Researcher: The target is a bacterial acyl-CoA dehydrogenase: MRLVPTEEQSELRSVLRSLFVKECTPELVRKWKAAGSESAGTVFPDSLWRALTEMGVFGLALEEELGGAGATLNELGIFYSEAGRALCPSIVYSTLAFGIALDRLAGQEMREQYLPRVAAGELRAGVALWDAADAHNVKPTLTATRADGGWTLSGLLPFVENAELAELLLVTATATVFAEPDRVLGLLVEPGGQGWRSTWQPTIAGEHQYRVELDGLFVPDERVLAGNAGLALVDVRWVADVVTALQCVEMSGGGAAVLERTVDYVRTREQFGRPIGIFQAVQHIVADIHIALEASRLSADSAVWWLARGEQAGRNVAIAKMHASEAYKWATLNAHQVHGGMGYVRETDLHLWSERAKVSEIRGGTADVAARWLEEEIGLVH

The starting minibinder is: MTKEEEKQMMREEYGYRPTDDVIEAFKEYKKNGGELTLEILYLMKEIYKKILQNEVKEELGIEDR

Folding the sequences together gives this model.
Amino acid sequence: MRLVPTEEQSELRSVLRSLFVKECTPELVRKWKAAGSESAGTVFPDSLWRALTEMGVFGLALEEELGGAGATLNELGIFYSEAGRALCPSIVYSTLAFGIALDRLAGQEMREQYLPRVAAGELRAGVALWDAADAHNVKPTLTATRADGGWTLSGLLPFVENAELAELLLVTATATVFAEPDRVLGLLVEPGGQGWRSTWQPTIAGEHQYRVELDGLFVPDERVLAGNAGLALVDVRWVADVVTALQCVEMSGGGAAVLERTVDYVRTREQFGRPIGIFQAVQHIVADIHIALEASRLSADSAVWWLARGEQAGRNVAIAKMHASEAYKWATLNAHQVHGGMGYVRETDLHLWSERAKVSEIRGGTADVAARWLEEEIGLVH
Amino acid sequence: MTKEEEKQMMREEYGYRPTDDVIEAFKEYKKNGGELTLEILYLMKEIYKKILQNEVKEELGIEDR
């Protein structure tokens, strides 16, 4: 296992850092956060999206024949770390998750049709493949019924990120034609049209989440990922685990940004004519943040490393989620304590990270939910 | 096949993971009547952290003294 970055990986990180400093400012983050469903399309991060496209980010882990860079999930992890640091808008992650899922789950013809468009930044997309409260629960909530030349979908997707911005949504459904309970359909849905209804889910954090109801929505056979043979749930679980691991890397990046802002603050803020960073109580708080973030970074990077081999890594993902959720929350709470009343005010922007940390803690499951994933790895008999 | 033989075959096919020994230790704990409470699962998280920290030290060539 290799956790120390190569020279090439360090260079990639440096280039991405510079891109995000320029293109993903706190002003952009506030504007993206403030957008409701009525204005979501009007606040689309066009300059950031174009810059990421020009750098090849959307195809970073896709093979060159698909218009990608032919890199690994490890390089994509570096992107997630830098993106998390800058509080990158979620439509970027939704589109990357679609690329990962389609690359793993679809047949060659569909991969050749859609993945070059993803790599070229020509397709905004998303997924709805697991329970938003438990990412290890990949059982579909949709039912598919055979129709002439395709399928009709019905059911509820309770929490779909970026549903109104996505041009395509990758979903799964149960179908009665599968005798085995571990086989499901994978399908590409176009948001809108007959049988589609979405309702924006307003949140305090300003997340672009939607409740999506499908009522007999038709999907032609050409939009079925591996044809009518279906998908194995273990492969859908692998995709859920990859996205969870990358979210843990994102969280470690966000925590690192909080630590840096806190260190800068304690070195410059004076009380009693001295920088507050000289007081032992402040030094202990900063040291504790650093220790927690090290655990988060190492466990998240380890999970990505094992998944990059194409292997199941459920134990590593569970551990990473537990550390990431704890560390990011701990970092932001302690950063606010050190900043005092100033950490609360708009001038520091610290609250943007605190809100992202709260959303990220519960996304795909809490640390306690992830602890139960670890229990599953021990192979409980009962 | 014994559990040790099975573990060795997994290492040879899929590579060794330093965390496999932690899984086996807590399988033995459960077998001996232990309960996998959240507290125990959080302890496992801390053990994995130490293993990963040691692997990075070895990768960098840093000795524990």
């Amino acid at each position: 296992m290799r956790l120390v970055p190569t020279e090439e990986q360090s260079e990639l990180r440096s280039v991405l850092r510079s891109l995000f400093v320029k293109e993903c400012t706190p002003e952009l983050v506030r504007k993206w956060k403030a957008a409701g469903s009525e204005s979501a399309g009007t606040v689309f991060p066009d300059s950031l999206w174009r810059a990421l496209t020009e750098m090849g980010v959307f195809g970073l882990a896709l093979e060159e024949e698909l218009g990608g860079a032919g890199a690994t999930l490890n390089e994509l992890g570096i992107f997630y770390s830098e993106a998390g640091r800058a509080l990158c808008p979620s439509i970027v992650y939704s589109t990357l998750a679609f690329g990962i899922a389609l690359d793993r789950l679809a047949g060659q013809e569909m991969r050749e049709q859609y993945l070059p468009r993803v790599a070229a930044g020509e397709l905004r997309a998303g997924v709805a493949l697991w329970d938003a409260a438990d990412a290890h629960n990949v059982k579909p909530t949709l039912t598919a019924t055979r129709a002439d030349g395709g399928w009709t979908l019905s059911g509820l997707l309770p929490f779909v990120e970026n549903a109104e911005l996505a041009e395509l949504l990758l979903v799964t459904a149960t179908a009665t034609v599968f005798a085995e309970p571990d086989r499901v359909l994978g399908l590409l849905v176009e948001p809108g049209g007959q049988g589609w209804r979405s309702t924006w889910q307003p949140t305090i954090a300003g997340e672009h989440q939607y409740r999506v109801e499908l009522d007999g929505l038709f999907v032609p056979d050409e939009r079925v990922l591996a044809g009518n043979a279906g998908l194995a749930l273990v492969d859908v679980r692998w995709v859920a685990d990859v996205v969870t691991a990358l979210q843990c890397v994102e969280m470690s990046g966000g925590g690192a940004a909080v630590l840096e802002r806190t260190v800068d603050y304690v070195r410059t803020r004076e009380q009693f004519g001295r920088p507050i960073g000289i007081f032992q109580a402040v030094q202990h708080i900063v040291a504790d943040i650093h220790i927690a973030l090290e655990a988060s970074r190492l466990s998240a990077d380890s999970a990505v490393w094992w998944l990059a081999r194409g292997e199941q890594a459920g134990r590593n993902v569970a551990i990473a989620k537990m550390h990431a959720s704890e560390a990011y929350k701990w970092a932001t709470l302690n950063a606010h304590q050190v900043h005092g009343g100033m950490g609360y005010v708009r001038e520091t922007d610290l609250h943007l990270w605190s809100e992202r940390a709260k959303v990220s803690e519960i996304r795909g499951g809490t640390a306690d939910v992830a602890a139960r994933w670890l229990e599953e790895e021990i192979g409980l008999v009962h | 096949m014994t559990k040790e033989e099975e573990k060795q075959m997994m290492r040879e096919e899929y590579g060794y993971r330093p965390t496999d020994d932690v899984i086996e230790a807590f399988k033995e704990y459960k077998k001996n009547g232990g309960e996998l409470t959240l507290e125990i699962l959080y302890l496992m998280k801390e053990i994995y952290k130490k293993i990963l920290q040691n692997e990075v030290k070895e990768e960098l060539g840093i000795e524990d003294r």

Modeller: All structures and binding effects here are computed, not measured.

Researcher: Assuming the Leu38→Trp candidate were built, would it beat the starting design, our first reference, at binding the target?

Modeller: Probably not; it is predicted to fall far short. Leu38, in the binder's third helix, rests against the target's Asp368 and Arg372. With tryptophan, no reliable bound arrangement emerges, so there are no new contacts to read. The double ring may be too bulky for this spot. Leu38 stays.

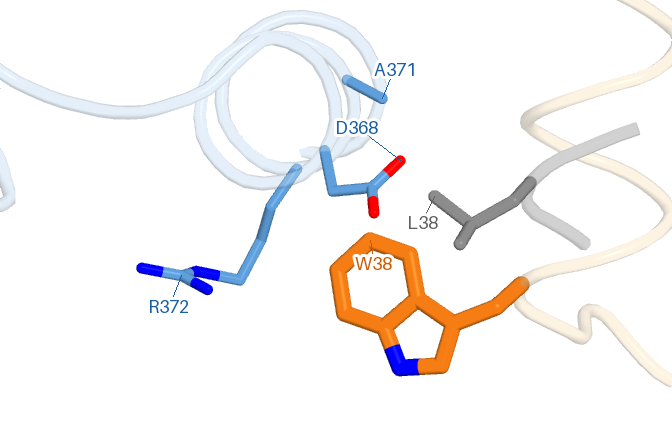
Leu38→Trp beside target Asp368, Ala371 and Arg372, with the old side chain gray, the new one orange and target residues blue. The close-ups each come from a single predicted structure, whose polar contacts are dashed; the description keeps to bonds found in a majority of the models.

Researcher: Does Arg17→Lys lose or gain affinity relative to the reference?

Modeller: It loses a great deal of predicted affinity. From a binder loop, Arg17 lies against target Trp306, forms a salt bridge with Glu311, and hydrogen-bonds to Asn316 and the Gln312 backbone, despite the like charge of Arg315 nearby. The lysine candidate cannot be placed with confidence. Lysine keeps the charge, so arginine's reach and flat, hydrogen-bonding tip may be what it lacks. Arg17 stays.

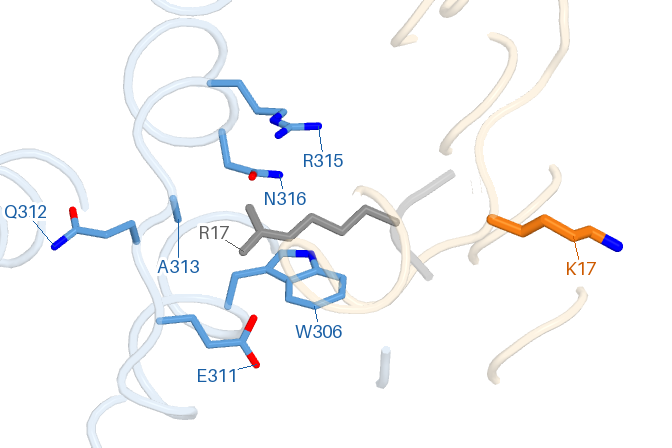
Arg17→Lys, laid onto the reference's pose, with target Trp306, Glu311, Gln312, Arg315 and Asn316.

Researcher: Say whether Lys49→Val raises binding.

Modeller: It does, in the prediction. In the third helix, both side chains touch target Ala295 and His323. Valine plausibly covers that patch without the cost of partly burying an unpaired charge. Binder Lys27 also picks up contact with target Val381. This candidate becomes the reference.

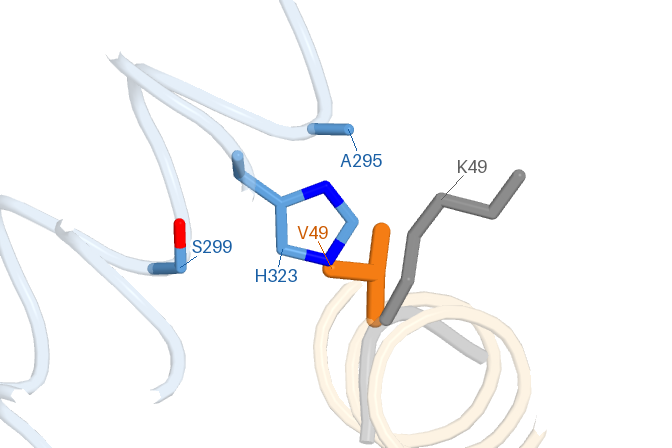
Lys49→Val with target Ala295, Ser299 and His323.

Researcher: What happens to binding if we go with Leu36→Ile?

Modeller: Nothing really; computed binding is roughly unchanged. Leu36, in the loop before the third helix, touches target Glu375 and Ile378, and its backbone hydrogen-bonds to Arg372. Isoleucine keeps only Ile378. Binder Leu38 also loses target Arg372, while binder Leu52 gains target Leu3. The loop seems to tolerate either hydrophobic shape, and the reference keeps leucine.

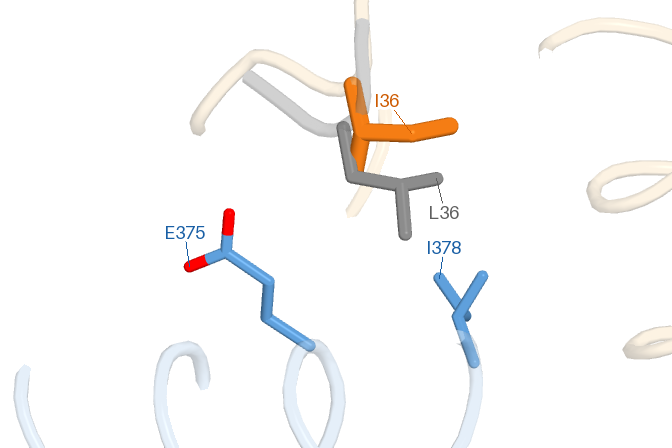
Leu36→Ile with target Glu375 and Ile378.

Researcher: If the Thr19→Phe candidate were built, would it beat the reference?

Modeller: Most likely, yes; it is predicted to bind better. Thr19, in the second helix, has no lasting contact with the target, whereas phenylalanine reaches target Arg315 and Ile319. An aromatic ring suits both arginine's flat face and isoleucine's hydrocarbon, which probably explains the gain.

Elsewhere, binder Ile23 gains target Ile378, binder Arg17 and Lys27 lose target Trp306 and Val381 respectively, and binder Glu46 no longer sits near the like charge of target Glu326. Phe19 is carried forward.

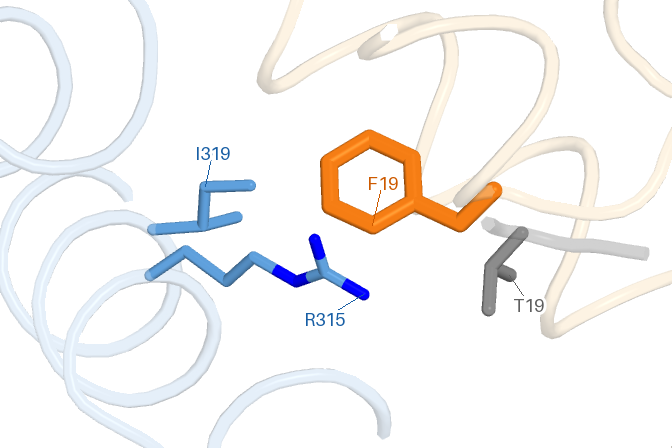
Thr19→Phe with target Arg315 and Ile319.

Researcher: Does Glu59→Tyr lose or gain affinity?

Modeller: Neither gain nor loss is expected. Glu59, late in the third helix, lies against target Arg2 and Val4 and hydrogen-bonds to the backbone of Leu3 and Val4. Tyrosine still touches Val4 but hydrogen-bonds to Arg2 instead. That looks like an even trade along this target loop, and Glu59 remains.

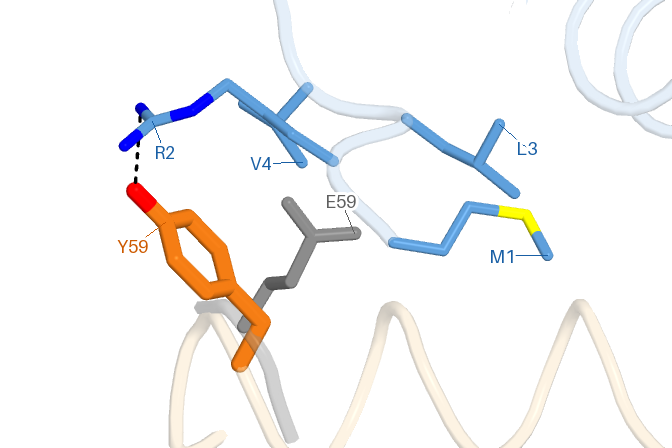
Glu59→Tyr with target Met1, Arg2, Leu3 and Val4.

Researcher: Say whether Lys45→Gln raises binding.

Modeller: It doesn't; it lowers predicted binding. Lys45, in the third helix, sits against target Ile319, Met322 and His323, with a backbone hydrogen bond to His323 and a salt bridge to Glu326. Glutamine trades the salt bridge for another hydrogen bond to His323 and keeps the rest, while binder Ile23 loses target Ile378. The contacts don't single out a cause, though an amide may sit poorly on this largely nonpolar patch. The change is dropped.

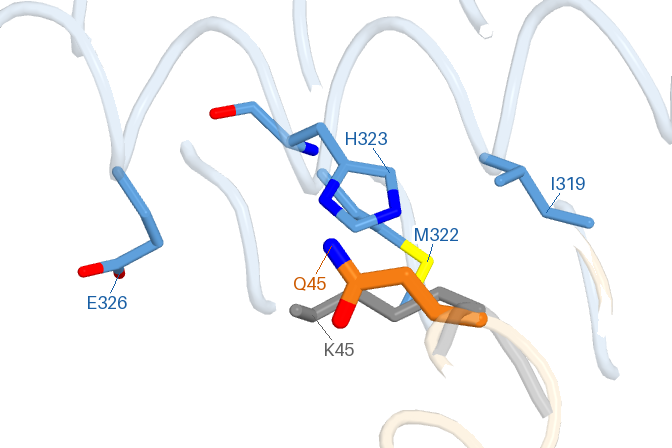
Lys45→Gln with target Ile319, Met322, His323 and Glu326.

Researcher: What happens if we go with Lys45→Asn?

Modeller: Modelled binding gets much weaker. The candidate has no trustworthy placement, so I can't say which of lysine's contacts survive. Asparagine holds a polar amide close to the backbone and is a poor helix former, and either property could hurt here. The reference stands.

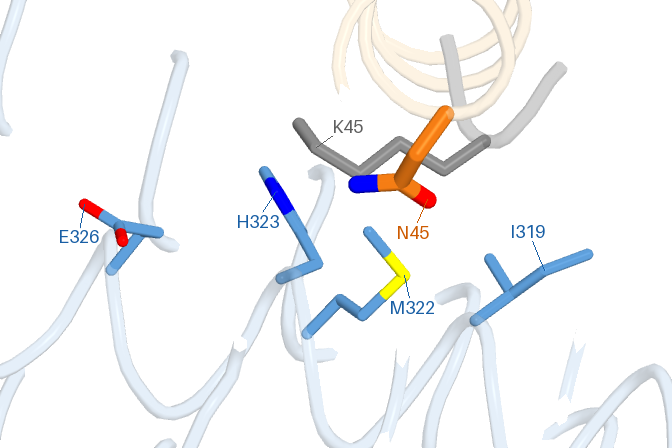
Lys45→Asn with target Ile319, Met322, His323 and Glu326.

Researcher: Would a Tyr42→Arg candidate beat the reference?

Modeller: Probably not; they are predicted to be even. Tyr42, in the third helix, leans on target Met322 and Ala367 and hydrogen-bonds to the side chain and backbone of Asp368. Arginine replaces all that with a salt bridge to Asp368. The charge pair apparently makes up for what is lost, but no more. Tyr42 stays.

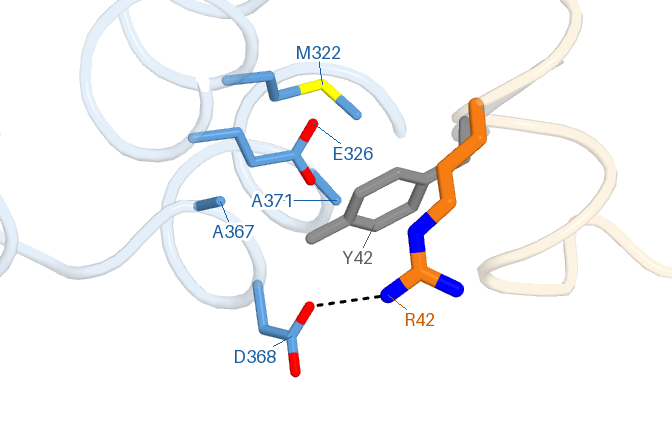
Tyr42→Arg with target Met322, Ala367 and Asp368.

Researcher: Does Glu6→Phe lose or gain affinity?

Modeller: It gains predicted affinity. Position 6 is in the binder's first helix, and neither side chain keeps contact with the target. Binder Tyr42 gains target Ala371 and binder Leu41 loses target Leu374, which doesn't explain the result. An effect on the binder's own fold is possible, but that is a guess. Phe6 joins the reference.

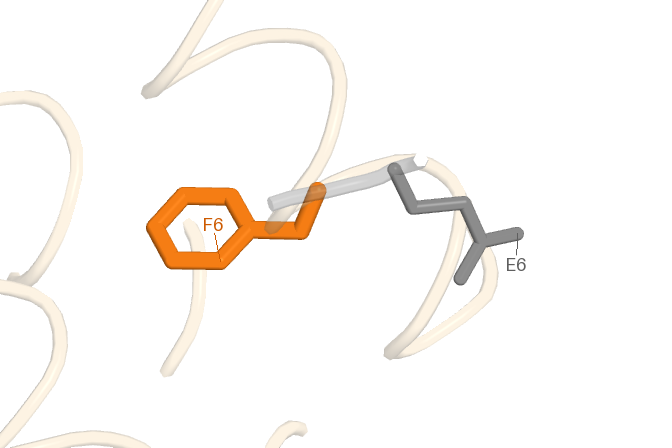
Glu6→Phe, with the old binder laid onto the new pose and no target residue near enough to draw.

Researcher: Say whether Lys45→Ala raises binding.

Modeller: It does, as modelled. Alanine retains the contacts with target Ile319, Met322 and His323, including the backbone hydrogen bond. The salt bridge to target Glu326 goes, as does binder Tyr42's contact with target Ala371, so neither looks essential. I infer that a small, nonpolar, helix-favoring residue fits best here, that lysine partly pays its way by pairing its charge, and that the amides offer neither advantage. Ala45 is carried forward.

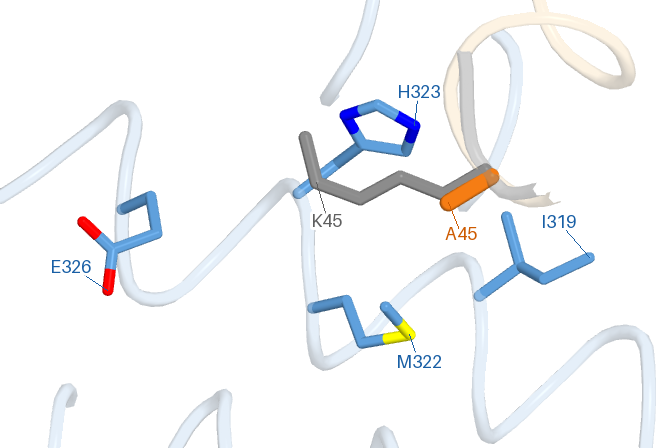
Lys45→Ala with target Ile319, Met322, His323 and Glu326.

Researcher: What happens to binding with Leu52→Val?

Modeller: It is expected to stay about the same. Leu52, in the third helix, spans target Met1, Leu3, Leu298, Ser299 and Ser302. The shorter valine reaches only Met1 and Leu298, but binder Tyr48 now rests on target Ser302 and binder Gln53 on target Leu298. These neighbors may take up the slack. The reference keeps Leu52.

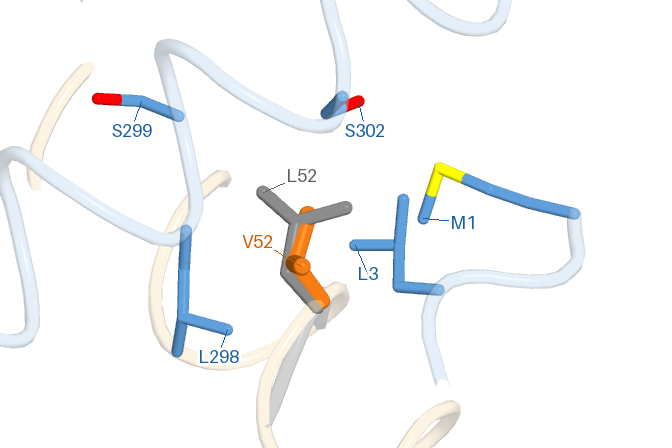
Leu52→Val with target Met1, Leu3, Leu298, Ser299 and Ser302.

Researcher: Assuming the Ala45→Asn candidate were built, would it beat the reference?

Modeller: Probably not; it falls short in the prediction. Asparagine still touches target Ile319, Met322 and His323, but the backbone hydrogen bond to His323 disappears. Binder Leu38 also loses target Asp368 and Arg372, and binder Tyr42 loses target Ala367. This suggests that the amide disturbs how the helix seats, in keeping with the earlier amide candidates. Ala45 stays.

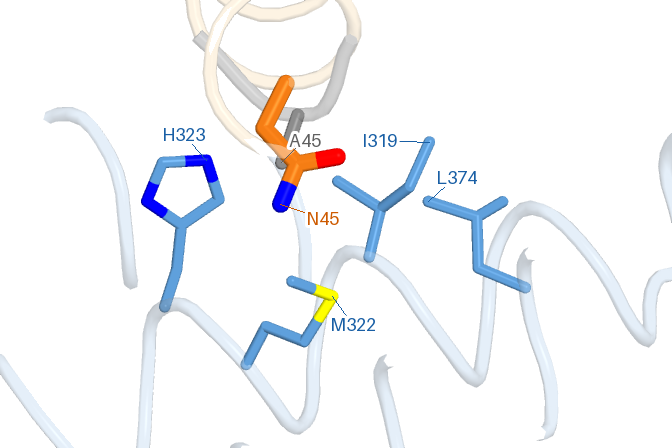
Ala45→Asn with target Ile319, Met322, His323 and Leu374.

Researcher: Which candidate is best overall?

Modeller: The one combining Glu6→Phe, Thr19→Phe, Lys45→Ala and Lys49→Val. It is predicted to bind far better than the start, with a confidently modelled interface.

Its sequence is: MTKEEFKQMMREEYGYRPFDDVIEAFKEYKKNGGELTLEILYLMAEIYVKILQNEVKEELGIEDR

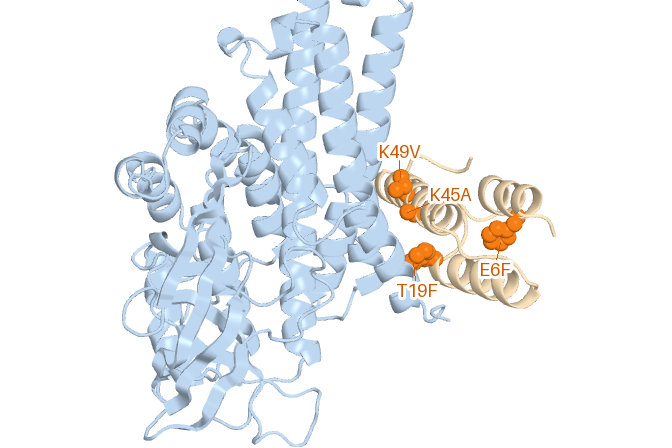
The whole final complex, with the target pale blue, the binder pale orange and side chains that differ from the start as orange spheres.

Researcher: What does this target want from a binder?

Modeller: The predictions favor a largely nonpolar face on the binder's third helix. At its center are compact side chains: Ala45 against target Ile319, Met322 and His323, and Val49 against target Ala295 and His323. They also favor leucine at 38 beside target Asp368 and Arg372, and an aromatic ring at 19 reaching target Arg315 and Ile319. Phenylalanine at 6 helps for reasons the contacts don't reveal.

Binder Leu41, Met44, Tyr48, Val56 and Leu60 extend that face, and binder Asp20 pairs with target Arg315, though no candidate tests these. Binder positions 36, 42, 52 and 59 each accept the alternative tried, without predicted gain.

The predictions argue against tryptophan at 38, amides at 45 and a return to lysine at 49. They also disfavor lysine at 17, although Arg17 has no steady target contact in the final complex.